Side-chain swaps in a minibinder for the ACAP1 BAR domain

The starting design was a helical minibinder of 69 residues, modelled with its second and third helices lying across a mostly helical surface of its target. That target was the BAR domain of human ACAP1 (Arf-GAP with coiled-coil, ANK repeat and PH domain-containing protein 1). Every structure and binding outcome described here was computed, not measured.

Target sequence: MTVKLDFEECLKDSPRFRASIELVEAEVSELETRLEKLLKLGTGLLESGRHYLAASRAFVVGICDLARLGPPEPMMAECLEKFTVSLNHKLDSHAELLDATQHTLQQQIQTLVKEGLRGFREARRDFWRGAESLEAALTHNAEVPRRRAQEAEEAGAALRTARAGYRGRALDYALQINVIEDKRKFDIMEFVLRLVEAQATHFQQGHEELSRLSQYRKELGAQLHQ

Starting binder sequence: GYDELADRQIRRLRRIIAAARSPEELNRIYEREKNALVDAYEEAERLGNPEAMAAVARVMEALIDLIES

Backbone model:
Amino acid sequence: MTVKLDFEECLKDSPRFRASIELVEAEVSELETRLEKLLKLGTGLLESGRHYLAASRAFVVGICDLARLGPPEPMMAECLEKFTVSLNHKLDSHAELLDATQHTLQQQIQTLVKEGLRGFREARRDFWRGAESLEAALTHNAEVPRRRAQEAEEAGAALRTARAGYRGRALDYALQINVIEDKRKFDIMEFVLRLVEAQATHFQQGHEELSRLSQYRKELGAQLHQ
Amino acid sequence: GYDELADRQIRRLRRIIAAARSPEELNRIYEREKNALVDAYEEAERLGNPEAMAAVARVMEALIDLIES
Repeated sequence: MTVKLDFEECLKDSPRFRASIELVEAEVSELETRLEKLLKLGTGLLESGRHYLAASRAFVVGICDLARLGPPEPMMAECLEKFTVSLNHKLDSHAELLDATQHTLQQQIQTLVKEGLRGFREARRDFWRGAESLEAALTHNAEVPRRRAQEAEEAGAALRTARAGYRGRALDYALQINVIEDKRKFDIMEFVLRLVEAQATHFQQGHEELSRLSQYRKELGAQLHQ
Repeated sequence: GYDELADRQIRRLRRIIAAARSPEELNRIYEREKNALVDAYEEAERLGNPEAMAAVARVMEALIDLIES
């Protein structure tokens, strides 16, 4: 949740405005940390899923090897062929789910961290540089003796320029804070939606595969109970 | 008064921003209007006119809201 900035406090450069900026910066830093953690969790999820697929394919090979024990038996050969084809189709669907999950993490979360926060980071850098320039101009203006009229006028003009520049950069930063608040919400919701849609596709494919076997499973069950 | 002038400026900004043809044009409008509003705020501050300062700040807020949308 991003703190609402008060524009009059911004223009006054009040302690309250400075405190609000620090709070926003802490919230964006926490967002970055949580997005990086999510990417790391995603890497672990994908790694575990691929290990599961490899083990499952080896298991299917093991089932197939049972059919090669002894003389050919047509009923066992048909059974093992139909079920291992079905099992491999299920594993192909699961591989597609992992690929979709990886793509969604890259497109939604990785892109937000690497590119989506760029405007905020640039505006933050420019804001704090302007704050330094303003502080330097304030100090110099206070140090120039009033009896040195031309130097006093030049210092006053430089201070006015620095203050206007600082206020402009503060407004730029306020704009980018609003942009990232909206972008954060939409990118995270889109990520979750794409994850759910990939899951729905995977389960639909699994249902269709089992439906294709429905008659054979029924017939085999009847034969085995004979 | 200053509230009426602020309302007129906000309507002007809304029209100009809605008519922008490209992101580059929008950025030029933003920079120009932002700089003019900062100058106006600082002039009101120099004259000791808090009503004008508040009106300019309200137009600045509207500029940010319009650009962000």

On helix 2, binder Y30 hydrogen-bonded to target D172, while binder K34 and E45 formed salt bridges with target D172 and R167, respectively. On helix 3, binder M60, I64 and I67 covered a hydrophobic patch made of target F7, L11, L171 and L175. Each step below tested a single swap against the best design so far, called the reference.

The first step, Y41F on binder helix 2, was predicted to improve binding slightly, and the variant became the reference. Both rings rested against target L11 and R167, so removing the hydroxyl left those contacts intact. Elsewhere, binder A57 settled against target E8, and binder E42 eased away from target R167. A less polar ring may have suited the space beside the leucine.

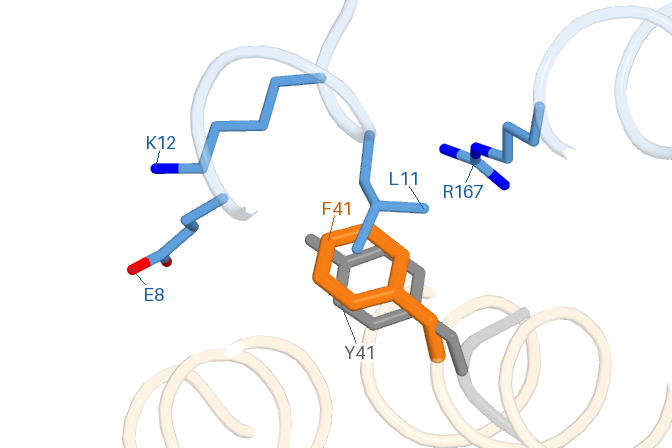
The Y41F swap, with the old side chain in gray, the new one in orange, and target E8, L11, K12 and R167 in blue. Dashes in these pictures mark polar contacts in a single prediction; only those that persist from model to model count as bonds in the text.

With A54K on helix 3, predicted affinity was lower, and the swap was dropped. The alanine had only grazed target E8. A lysine near a glutamate might seem to offer a salt bridge, but the variant could not be placed reliably on the target, so there were no new contacts to explain the loss.

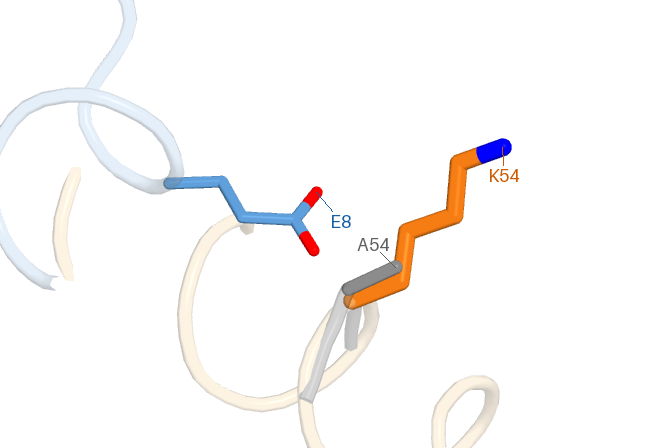
Binder swap A54K beside target E8.

Next, F41M was predicted to impair binding, and phenylalanine stayed. Its ring had lain against target L11 and R167, whereas the methionine variant gave no dependable binding arrangement. Methionine is hydrophobic too, so the flat, rigid shape of an aromatic ring may have mattered here.

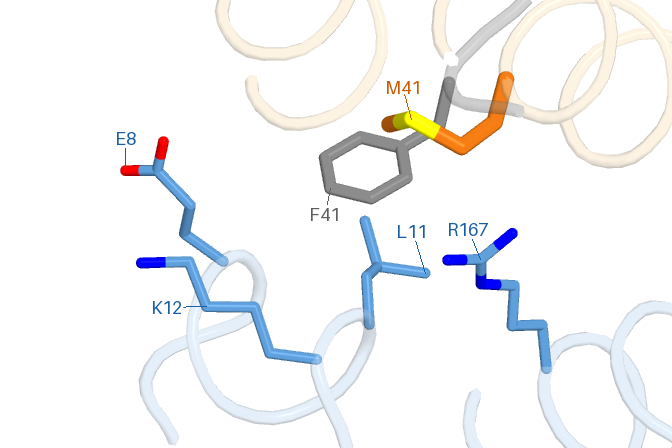
Binder swap F41M with target E8, L11, K12 and R167.

Shortening an acidic side chain on helix 2 with E42D was predicted to be tolerated, with no real gain or loss. The glutamate had made only marginal contact with target R160 and R167. Aspartate formed a salt bridge with R167, but binder R46 also came close to target R160, and that repulsion may have cancelled the benefit. The reference kept E42.

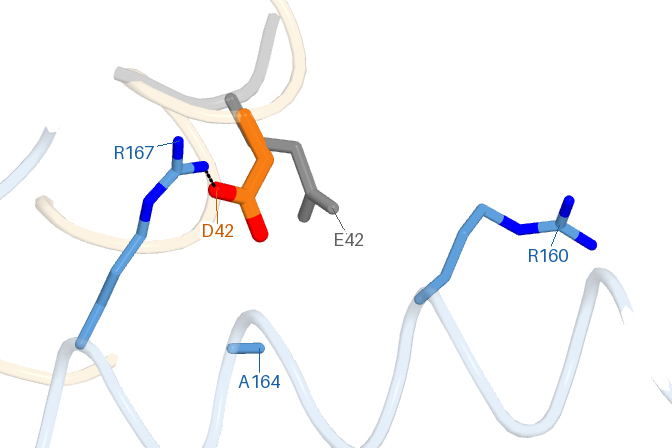
Binder swap E42D with target R160, A164 and R167.

The helix 3 swap A57F was expected to hurt and was not kept. Alanine had sat against target E8, and phenylalanine reached target F7 and L11 as well. Other contacts appeared along the interface, although binder V38 lost touch with target R167. Perhaps the bulky ring changed how the helices sat, since added contact did not translate into a better prediction.

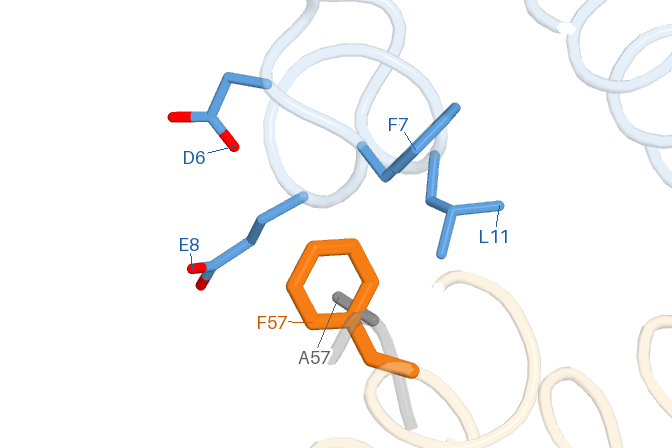
Binder swap A57F with target D6, F7, E8 and L11.

Predicted affinity was far higher after E68S, near the end of helix 3, and this variant became the reference. The glutamate had leaned on target N178, with its negative charge close to that of target D182. The small, neutral serine only brushed target L175, N178 and V179, while binder D65 gained a hydrogen bond to N178. Relief of charge repulsion was a likely cause, possibly helped by that new bond.

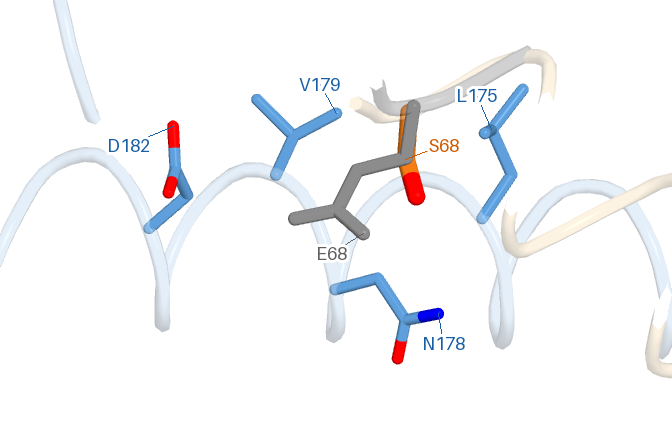
Binder swap E68S with target L175, N178, V179 and D182.

Restoring tyrosine with F41Y was predicted to be damaging, so F41 remained. The ring still met target L11 and R167, but its surroundings shifted. Binder E42 gained contacts with target A164 and R167, while binder V38 and A57 lost their packing against target R167 and E8, respectively. A salt bridge that the reference made between binder E61 and target K4 also disappeared. The cost of the hydroxyl therefore seemed indirect.

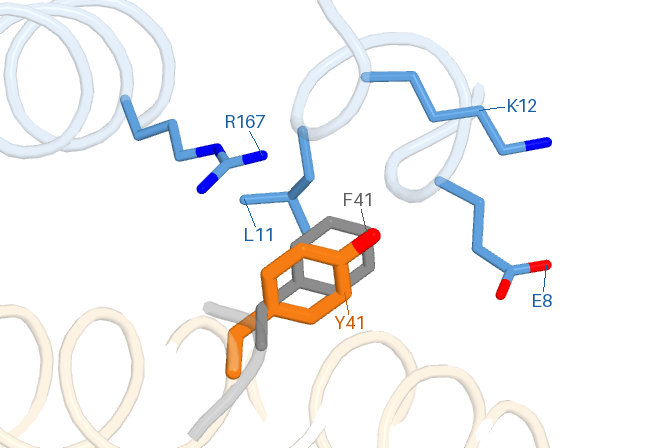
Binder swap F41Y with target E8, L11, K12 and R167.

E61Y, on helix 3, was predicted to impair binding severely and was discarded. The glutamate had both rested on target F7 and paired with K4, in a loop near the target's N-terminus. Tyrosine preserved the F7 contact but had no charge to offer the lysine. The hydrogen bond from binder D65 to target N178 was lost too, and new packing elsewhere apparently did not compensate.

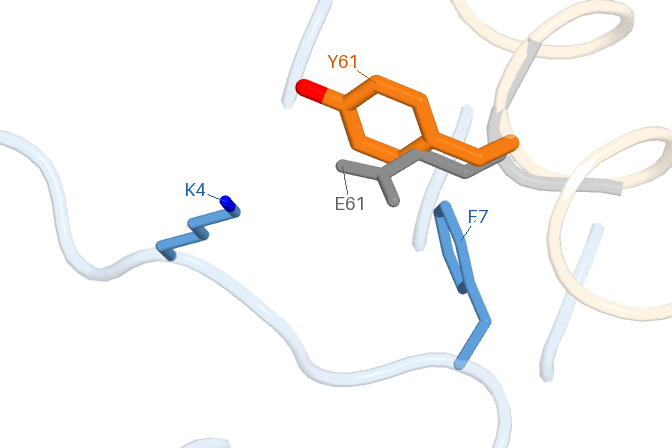
Binder swap E61Y with target K4 and F7.

Removing the same side chain with E61G also gave a much lower predicted affinity, leaving the reference unchanged. Glycine lost the salt bridge to target K4 and scarcely reached F7, while binder K34 and V38 came away from target G168 and A164. Both swaps at position 61 suggested that this reference relied on the charge pair, though glycine's tendency to weaken helices could also have contributed.

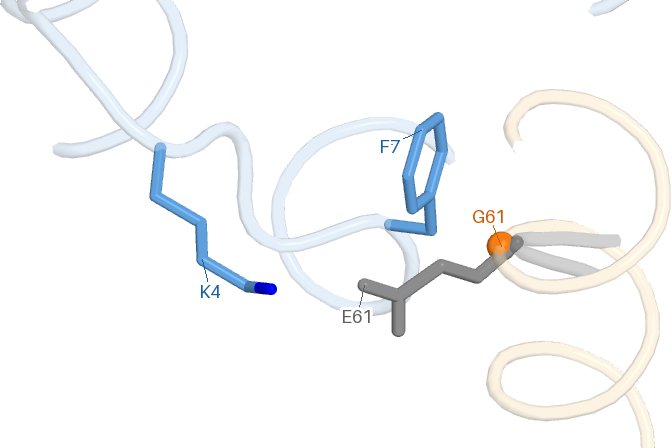
Binder swap E61G with target K4 and F7.

M60A, also on helix 3, was predicted to be advantageous and joined Y41F and E68S in the reference. Methionine had pressed against target L11 and L171, whereas alanine hardly touched those residues or F7. Other binder residues gained contacts, however: F41 and M53 reached target K12, and I64 met target L171. The long methionine may have acted as a spacer, keeping its neighbours from settling onto the target.

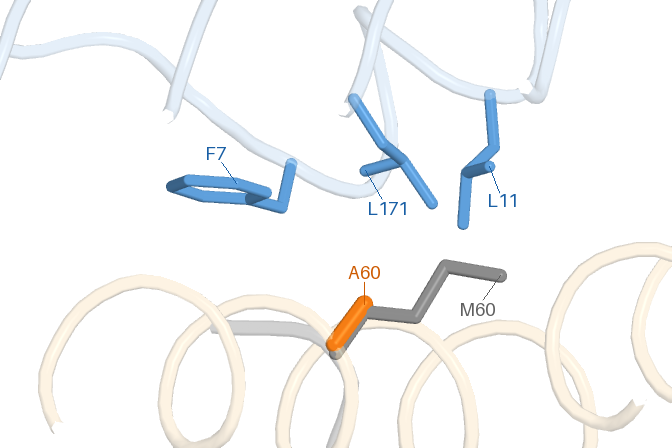
Binder swap M60A with target F7, L11 and L171.

E61G was then tried on this reference, and predicted affinity was essentially unchanged. As before, the bridge to target K4 vanished, along with most of the F7 contact. This time binder Y30 gained a hydrogen bond to the backbone of target L171, and binder K34 and I64 added packing against target D172 and N178. The two backgrounds differed only at position 60, so alanine there may have made the fit less dependent on E61. With no gain from the swap, the glutamate stayed.

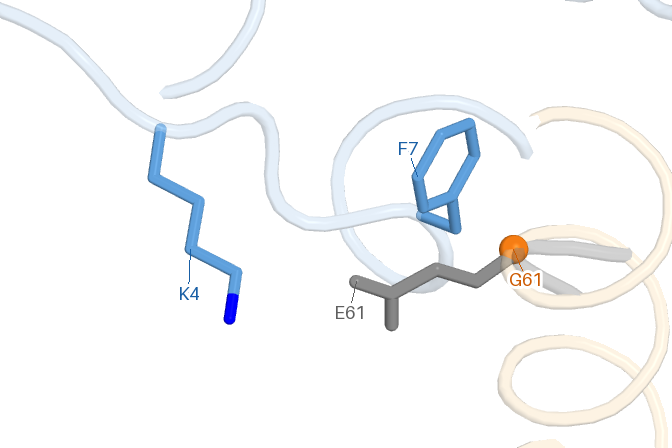
The E61G swap shown beside target K4 and F7.

On helix 2, V38N was expected to hurt slightly and was set aside. Asparagine retained valine's packing against target A164 and R167 and added hydrogen bonds to R167 and the A164 backbone. Binder E42 also formed a salt bridge with R167, but binder F41 and M53 both lost target K12. Polar groups must shed water to enter an interface, and the new bonds may not have repaid that cost and the lost packing.

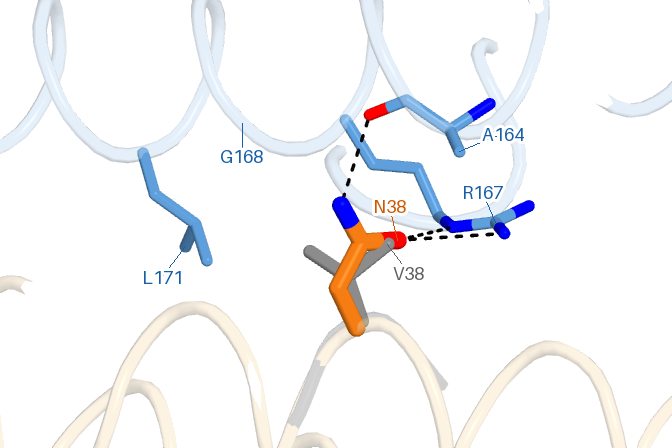
Binder swap V38N with target A164, R167, G168 and L171.

A60L lowered predicted affinity a little, and alanine was retained. Leucine made the contacts with target L11 and L171 that alanine had largely lacked. Meanwhile, binder F41 and M53 parted from target K12, and binder V38 from target A164. This resembled the methionine arrangement and supported the idea that bulk at position 60 came at its neighbours' expense.

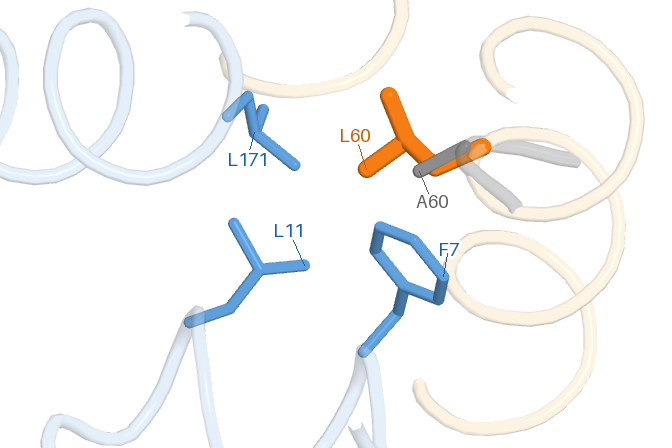
Binder swap A60L with target F7, L11 and L171.

Repeating F41Y, now with A60 present, was predicted to be neutral, and the reference kept phenylalanine. Tyrosine held on to target L11 and R167, but neither it nor binder M53 packed against target K12. A new hydrogen bond from binder Y30 to the backbone of target L171 may have offset that loss. Phenylalanine's edge evidently depended on the rest of the binder.

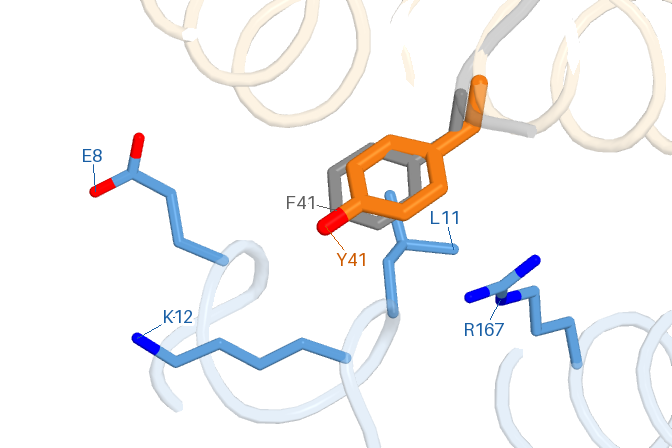
The F41Y swap shown among target E8, L11, K12 and R167.

A57R was predicted to be highly damaging and was rejected. Alanine had nestled against target F7 and E8. Arginine kept only the F7 contact and formed no salt bridge with E8. Binder E61 lost its pairing with target K4, and binder F41 and M53 lost target K12. Together with A57F, this suggested that the site had little room for a large side chain, whether aromatic or charged.

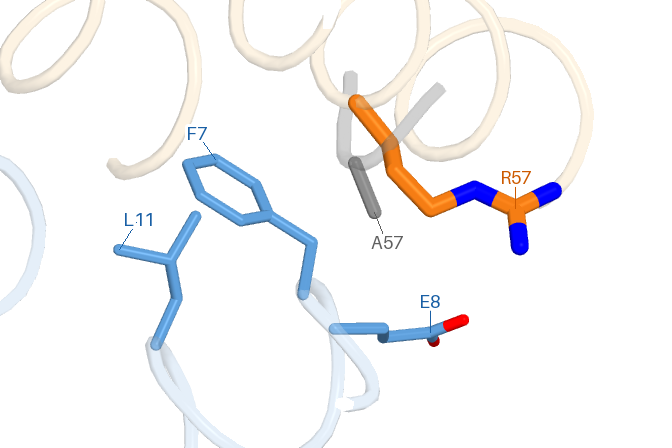
Binder swap A57R with target F7, E8 and L11.

The best design of the series carried Y41F, M60A and E68S. Its predicted affinity was far higher than that of the starting design, and its interface was modelled with confidence.

Final binder sequence: GYDELADRQIRRLRRIIAAARSPEELNRIYEREKNALVDAFEEAERLGNPEAMAAVARVAEALIDLISS

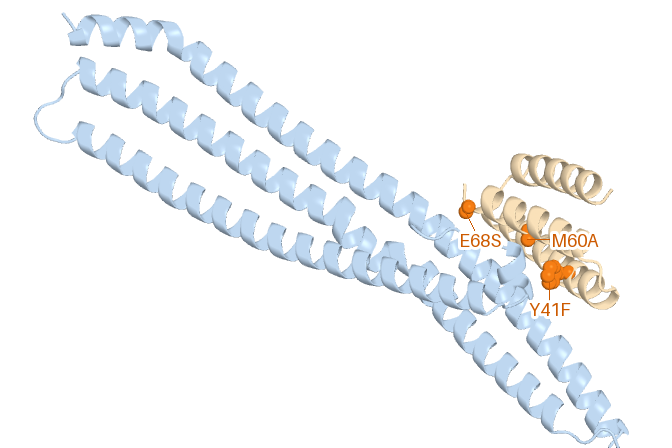
The whole final complex, with the target in pale blue, the binder in pale orange, and the side chains changed by Y41F, M60A and E68S as orange spheres.

Overall, the predictions favored a binder that combined hydrophobic packing with matched charges. On helix 2, Y30 and K34 engaged target D172, E45 paired with target R167, and V38 rested on target A164 and R167, where it did slightly better than asparagine. Binder position 41 favored an aromatic ring against target L11 and R167, with phenylalanine matching or beating tyrosine. On helix 3, I64 and I67 covered the hydrophobic patch, D65 hydrogen-bonded to target N178, and E61 paired with target K4, although that glutamate was dispensable once position 60 was alanine. Binder Y30, K34, E45, I64, D65 and I67 were never swapped, so their roles were inferred from contacts alone.

The predictions also favored small side chains along helix 3: alanine at 54, 57 and 60, and a neutral serine at 68. They argued against a negative charge at 68 facing target D182, lysine at 54, methionine at 41, and bulk at 57 or 60. On this surface, extra contacts from one side chain were a poor guide to predicted binding when they came at the cost of its neighbours' fit.